Mutating a nanobody against the endodeoxyribonuclease RusA

The nanobody covers a surface of Collinsella RusA made of exposed hydrophobic side chains on a helix, neighbouring strands and a loop, with charged residues around the rim. Every structure and every effect on binding described here is computed by a model, and none is measured.

Target sequence: MARRELIDRLEFFIPTNRVAKNGRKQGMDGLNEIVRQSRGNVHLANKRKYENERHVAKYALEAMKEAGWVADERLCFVELTFIEPDKRRDDDNVFAGAKYILDALCRPHPRGGRIIHSNGVGAFFDDDPFHVALHCKRGEPDKQNPGVRVRITRMVEDGS

Starting nanobody: EVQLVESGGGLVRAGGSLRLSCAASLRTSTFVINGMGWFRQDPGKEREFVAAIIWIPGFTSYPDSVKGRFTISKDNARNAVYLQMNNLKPEDTAVYYCAVALVSLDPTTPKTYWGQGTQVTVSS

Computed backbone of the complex, before any changes:
Amino acid sequence: MARRELIDRLEFFIPTNRVAKNGRKQGMDGLNEIVRQSRGNVHLANKRKYENERHVAKYALEAMKEAGWVADERLCFVELTFIEPDKRRDDDNVFAGAKYILDALCRPHPRGGRIIHSNGVGAFFDDDPFHVALHCKRGEPDKQNPGVRVRITRMVEDGS
Amino acid sequence: EVQLVESGGGLVRAGGSLRLSCAASLRTSTFVINGMGWFRQDPGKEREFVAAIIWIPGFTSYPDSVKGRFTISKDNARNAVYLQMNNLKPEDTAVYYCAVALVSLDPTTPKTYWGQGTQVTVSS
């Protein structure tokens, strides 16, 4: 490196929690699934969002414990690699899932008299662009193990 | 370097609306926009988060105090964000600051630049 940097890294894989009736594994909820759930019942849509956040949280907590990872105020570079079973869903659909993934990773904190991200595990300090630099991409399709690979890195900030 | 040009503040009656604008003028060599947002500050208090947008893929963030009333949006071509503030309340009175979150490409370094602020006053 051209400068002295402290680099912390947290990496983990979130296997899909979405399986078709015939047992085929599908990519995690994207935009189409989120919209369809909202049309059916607000109560069910909220429940599914919570289920997705808890699913993400499970794998994040295991990785955080193993790495000794604790959030701080540094900007986190968050790379999400979406592993789909095939190429049928477009990027706008697939990357919509980044929202509940970030919500599940953010620390619970007070805002406007409430605790926001109350289900968040605290892998990073806040889910705004001053604390998260997000990069979403697709990996090679995988019918056997679709899911999302997460890589979070932190660097020493410039002396400002 | 980086300049932020804010506009759209003013005096409005409770229940009214205002639209704030902020455009970022960037050097093109080392920085990309990670996102932009709005903060507000009452005299003698800490700066309060109001709204932000992650530039790609456009995720927005709001505190409960403004959720449903305020909407942030962006214009990629102009490097600009807008804050539509509806159903304004006297407690929304503050100086509103635009902020841009930049990331340098080499070395990777975050930087935040702030606007000068624009006064929003909501009278009953």

Residues are numbered sequentially along each chain, not by an antibody scheme. At the start, the target's loop residues Pro129 and Phe130 lie against the binder's CDR2, CDR3 and framework Phe39. The binder's Asn34, in CDR1, hydrogen-bonds to the backbone of target Pro129 and Val132. Each variant is made from the running best and compared with it.

1. With tyrosine in place of Ser61 and threonine in place of Val103, affinity for the target will probably decrease. In CDR2, Ser61 only grazes target Arg111 and Asp127, while Val103 in CDR3 rests on target Phe77. The variant has no reliable modelled pose, so neither the added bulk nor the added polarity can be singled out.

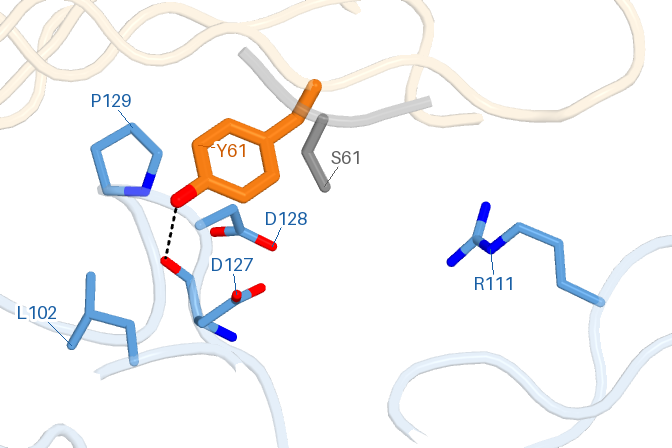
Tyrosine in place of Ser61 near target Arg111 and Asp127, with the old side chain gray, the new one orange and target residues blue. Dashes in these pictures mark polar contacts in a single prediction; the text follows the consensus of the predictions, so the two can differ.

2. Per the model, tryptophan in place of Phe59 probably lowers affinity. This CDR2 phenylalanine sits against target Ala98, Lys99 and Leu102 on the helix and Leu134 on a strand. The model cannot place the variant with confidence; the larger ring may not fit there.

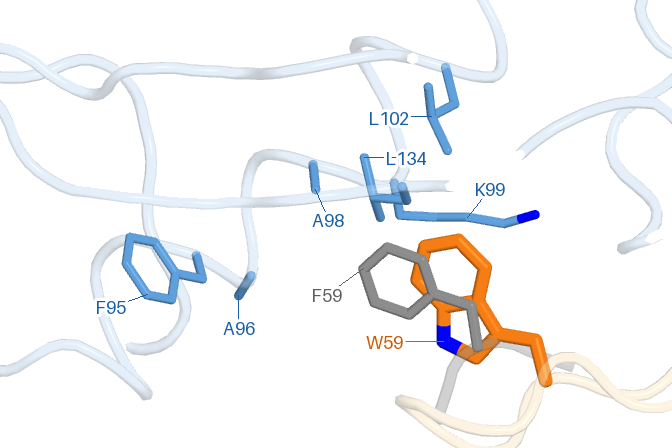
Tryptophan in place of Phe59, with target Ala98, Lys99, Leu102 and Leu134.

3. With arginine in place of Pro107 and alanine in place of Pro110, predicted binding is greatly improved. Pro107 hardly reaches the target, whereas Arg107 lies against target Phe77 and Met155. Ala110 keeps the contact with target Leu75 and adds backbone hydrogen bonds to target Val156 and Asp158, and the binder's Thr108 also bonds to the Val156 backbone. Proline has no amide hydrogen to donate, so removing these two plausibly lets CDR3 pair with the target's C-terminal stretch. The credit is shared, and both mutations enter the running best.

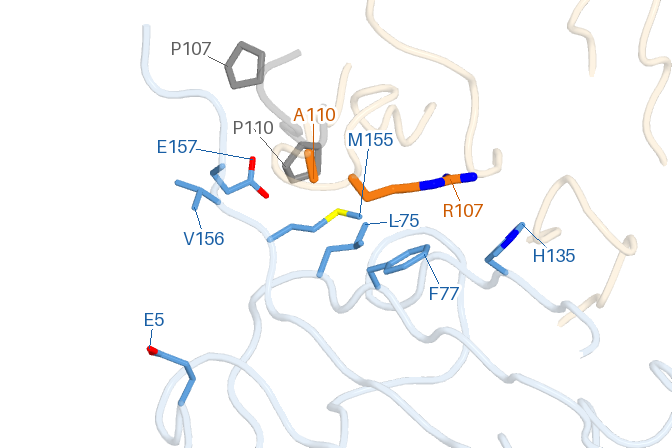
Arginine in place of Pro107 and alanine in place of Pro110, with target Leu75, Phe77, Met155 and Val156.

4. For tryptophan in place of Ala99, the computed verdict is strongly detrimental. The binder's Ala99, in CDR3, touches target Phe130 with just a methyl group. No dependable pose emerges for the variant, which suggests too little room for an indole.

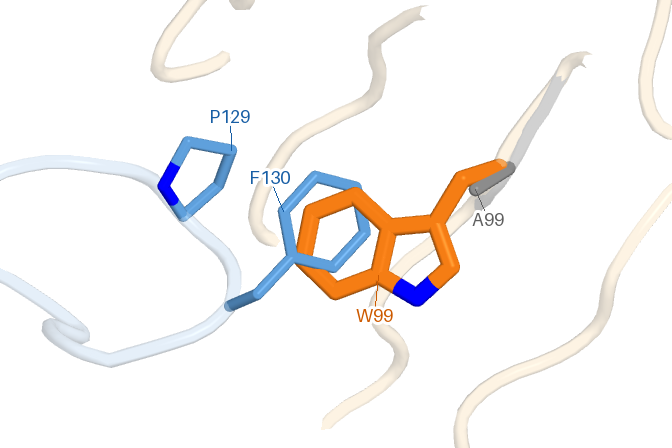
Tryptophan in place of Ala99, laid onto the earlier design's pose, with target Pro129 and Phe130.

5. All told, the variant with serine in place of Thr108 is predicted to bind much more weakly. Thr108 bonds to target Val156 through its backbone, as serine could too, yet the variant's pose is uncertain. The contacts do not explain this, though threonine's branched side chain may help keep the backbone extended.

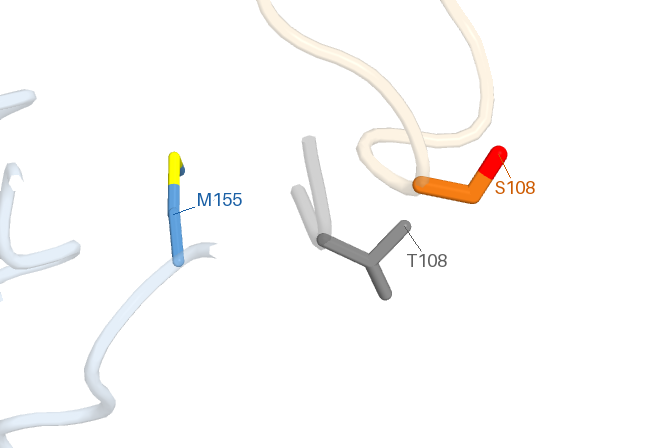
Serine in place of Thr108, laid onto the earlier design's pose, with target Met155.

6. With valine in place of Ala52 and proline in place of Ile53, affinity will probably stay about the same. In CDR2, Val52 trades target Pro129 for Asp128 and Phe130, while position 53 stays peripheral. The binder's Trp55 gains hydrogen bonds to the target backbone at Asp127 and Asp128, but its Ile54 and Phe59 lose some packing. Gains and losses seem to cancel, and neither mutation is kept.

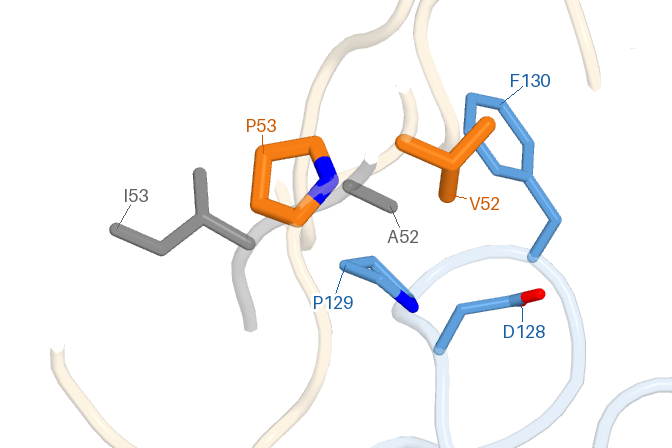
Valine in place of Ala52 and proline in place of Ile53, with target Asp128, Pro129 and Phe130.

7. The model indicates that lysine in place of Thr112 probably boosts affinity. Both residues, in CDR3, lean on target Phe130, so the contacts offer no clear reason. Lysine's long chain may cover the ring better, or its charge may suit the acidic residues nearby. Lys112 joins the running best.

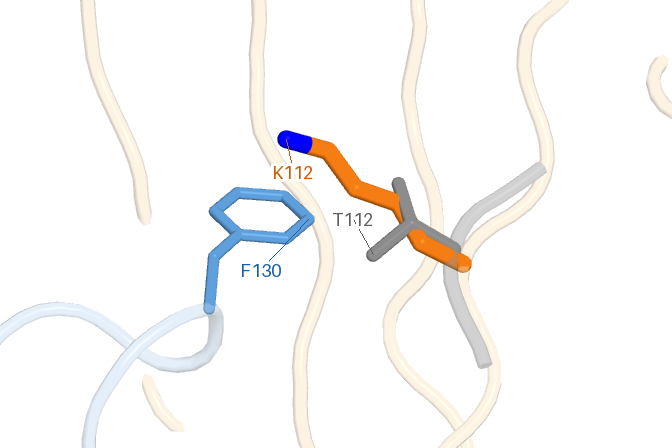
Lysine in place of Thr112, with target Phe130.

8. With glutamine in place of Ala52 and glycine in place of Ser61, modelled binding is impaired. Gln52 still touches target Pro129, reaches Asp128 and hydrogen-bonds to the backbone of Asp127. However, Gly61 gives up serine's faint contacts, and the binder's Ile54 leaves target Asp128. Burying a polar amide or loosening CDR2 with glycine could each outweigh the new bond.

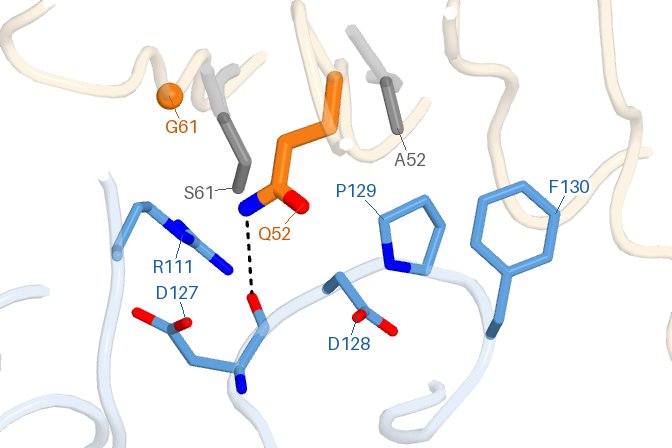
Glutamine in place of Ala52 and glycine in place of Ser61, with target Arg111, Asp127, Asp128 and Pro129.

9. Phenylalanine in place of Gly37, with tyrosine in place of Phe59, is computed to be highly detrimental. Gly37 in CDR1 only brushes target Phe130; the new ring presses on target Asp128, Pro129 and Phe130, and the binder's Ala99 loses its contact there. Tyr59 hydrogen-bonds to the backbone of target Lys99 but leaves Ala98 and Leu134. New polar contacts elsewhere do not compensate, perhaps because both hydrophobic patches are disturbed.

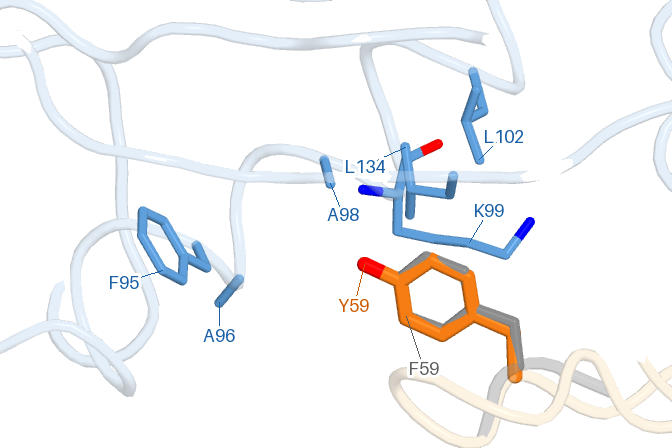
Tyrosine in place of Phe59, with target Ala98, Lys99, Leu102 and Leu134.

10. On balance, asparagine in place of Gly35 and isoleucine in place of Phe59 give far weaker predicted binding. Gly35 in CDR1 just skims target Pro129, and Phe59 spans helix and strand. The model settles on no trustworthy pose. Asparagine may crowd the target loop, or isoleucine may fail to fill the ring's space.

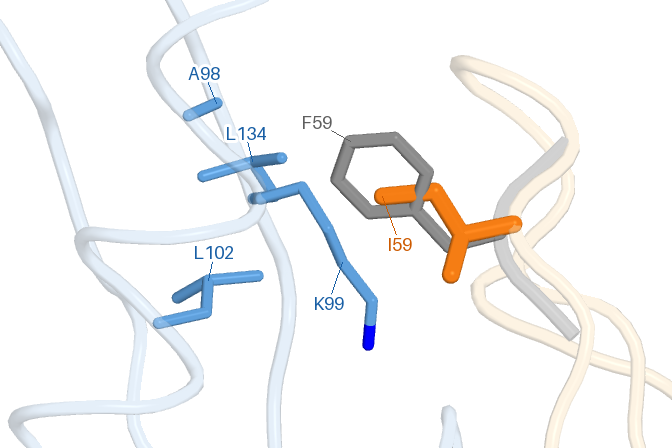
Isoleucine in place of Phe59, laid onto the earlier design's pose, with target Ala98, Lys99, Leu102 and Leu134.

11. Given asparagine in place of Gly35 and threonine in place of Ala110, affinity will probably fall sharply. Ala110 touches target Leu75 and pairs with the Val156 and Asp158 backbone, but the variant cannot be placed reliably. Asn35 recurs from the previous variant, which casts suspicion on it without clearing threonine.

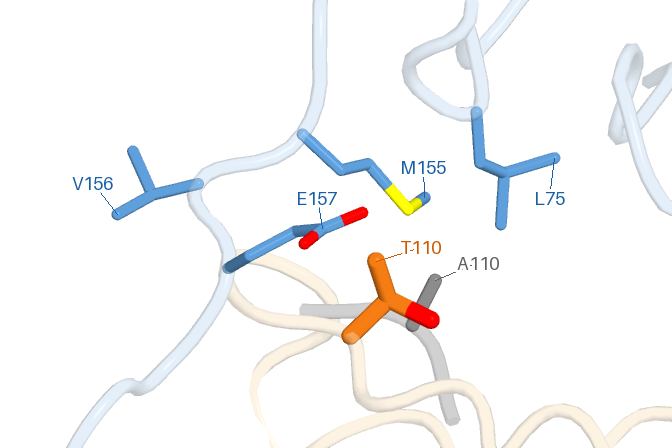
Threonine in place of Ala110, with target Leu75, Met155, Val156 and Glu157.

12. According to the model, threonine in place of Val103 probably does little to affinity. The two side chains have similar shapes, and both rest on target Leu75 and Met155. Valine stays. The result hints that Tyr61 was the liability in the first variant, although CDR3 has since changed its contacts.

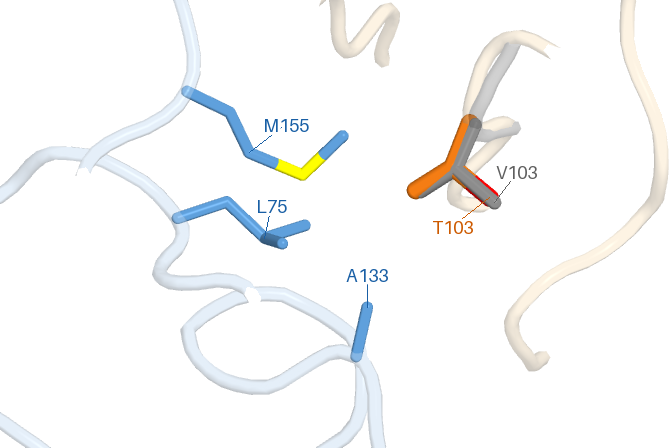
Threonine in place of Val103, with target Leu75, Ala133 and Met155.

13. With tyrosine in place of Ile54 and asparagine in place of Ala110, computed binding is improved. Tyr54 retains isoleucine's contacts with target Asp128 and Pro129, extends to Val132, and hydrogen-bonds to Asp127 and the Asp128 backbone. A ring with a hydroxyl seems well suited to this partly greasy, partly acidic loop. Asn110 keeps the backbone pairing and adds contact with target Glu157. Either could supply the gain, and both are carried forward.

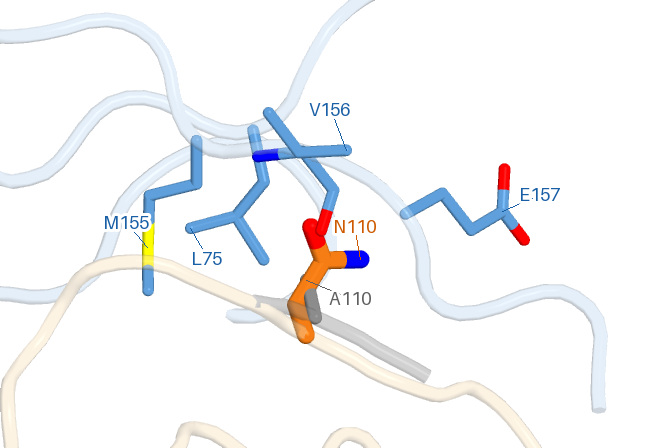
Asparagine in place of Ala110, with target Leu75, Met155, Val156 and Glu157.

14. For histidine in place of Tyr54 and tryptophan in place of Asn110, the predicted effect is inconsequential. His54 covers much the same part of the target loop, now bonding to the Asp127 backbone. Trp110 adds contact with target Met155 and retains the pairing, suggesting that the backbone matters more here than side-chain size. The running best is unchanged.

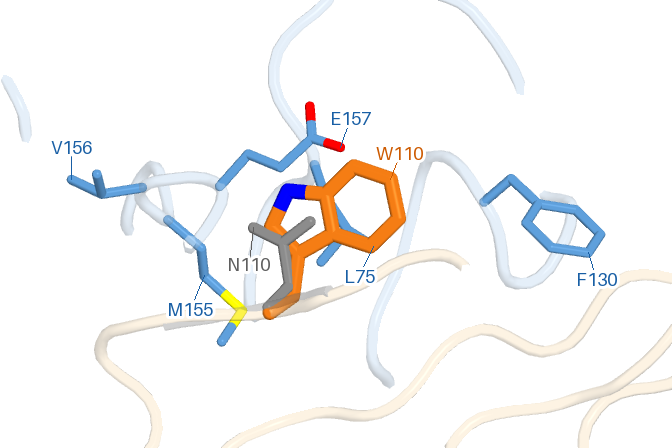
Tryptophan in place of Asn110, with target Leu75, Met155, Val156 and Glu157.

15. Taken together, threonine in place of Asn34 and glycine in place of Arg107 are expected to weaken binding greatly. Thr34 still touches target Ala133 but loses both hydrogen bonds to the target backbone. In the running best, Arg107 lies on target Phe77 and His135 and forms a salt bridge with Glu79; glycine gives up nearly all of this. Either loss could account for the drop.

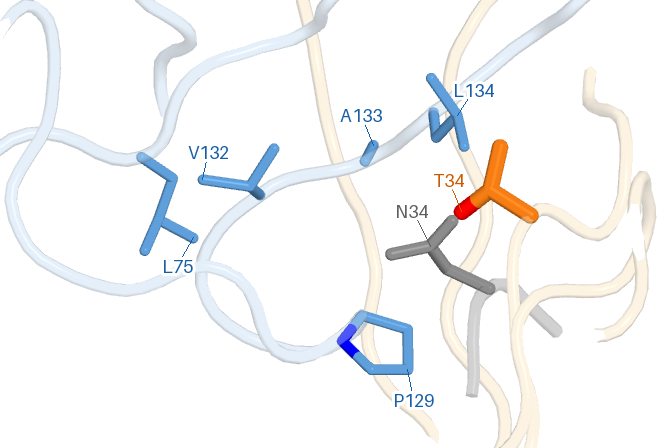
Threonine in place of Asn34, with target Pro129, Val132 and Ala133.

16. With asparagine in place of Gly35 and leucine in place of Arg107, affinity will probably drop steeply. Asn35 bonds to the backbone of target Pro129, apparently displacing the binder's Asn34, which exchanges its two bonds for one to target Leu134. Leu107 touches target Glu79 and His135, but cannot form a salt bridge and loses Phe77. The two effects cannot be separated.

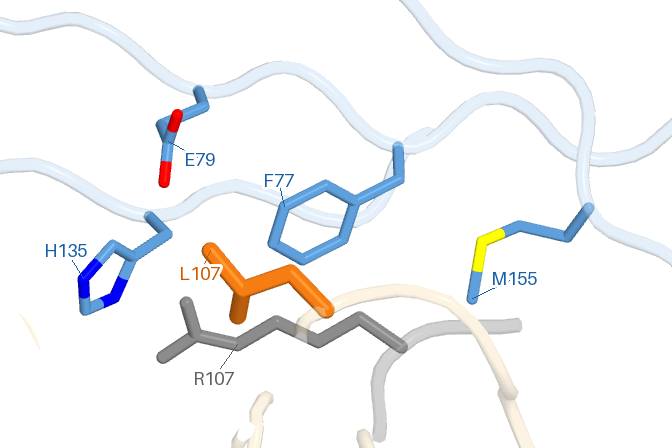
Leucine in place of Arg107, with target Phe77, Glu79 and His135.

The best design overall is variant 13, which carries Tyr54, Arg107, Asn110 and Lys112. It has a confidently modelled interface and is predicted to bind far more strongly than the starting nanobody.

Final nanobody: EVQLVESGGGLVRAGGSLRLSCAASLRTSTFVINGMGWFRQDPGKEREFVAAIYWIPGFTSYPDSVKGRFTISKDNARNAVYLQMNNLKPEDTAVYYCAVALVSLDRTTNKKYWGQGTQVTVSS

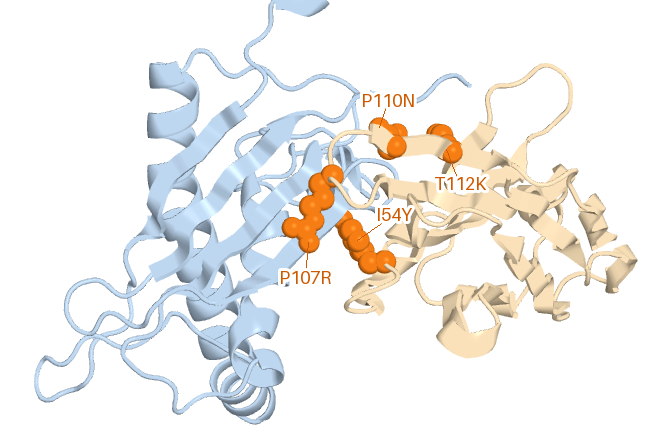
The whole final complex, with the target pale blue, the binder pale orange and side chains that differ from the start as orange spheres.

The predictions favor a binder that closely surrounds target Pro129 and Phe130, with small residues at binder positions 35, 37 and 99 and lysine at 112. They favor Asn34 for bonding to the target backbone, Phe59 between helix and strand, and a polar aromatic residue at 54 beside target Asp127. In CDR3, they favor Arg107 reaching target Phe77 and Glu79, then Thr108 and a residue other than proline at 110 to pair with the backbone of target Val156 and Asp158. Position 110 accommodates alanine, asparagine or tryptophan, and 103 takes valine or threonine. The clearest mutations to avoid are tryptophan at 59 or 99 and serine at 108, each unfavorable alone. Adding side chains at 35 or 37, or replacing Asn34 or Arg107, also looks costly, though these changes appear only in pairs.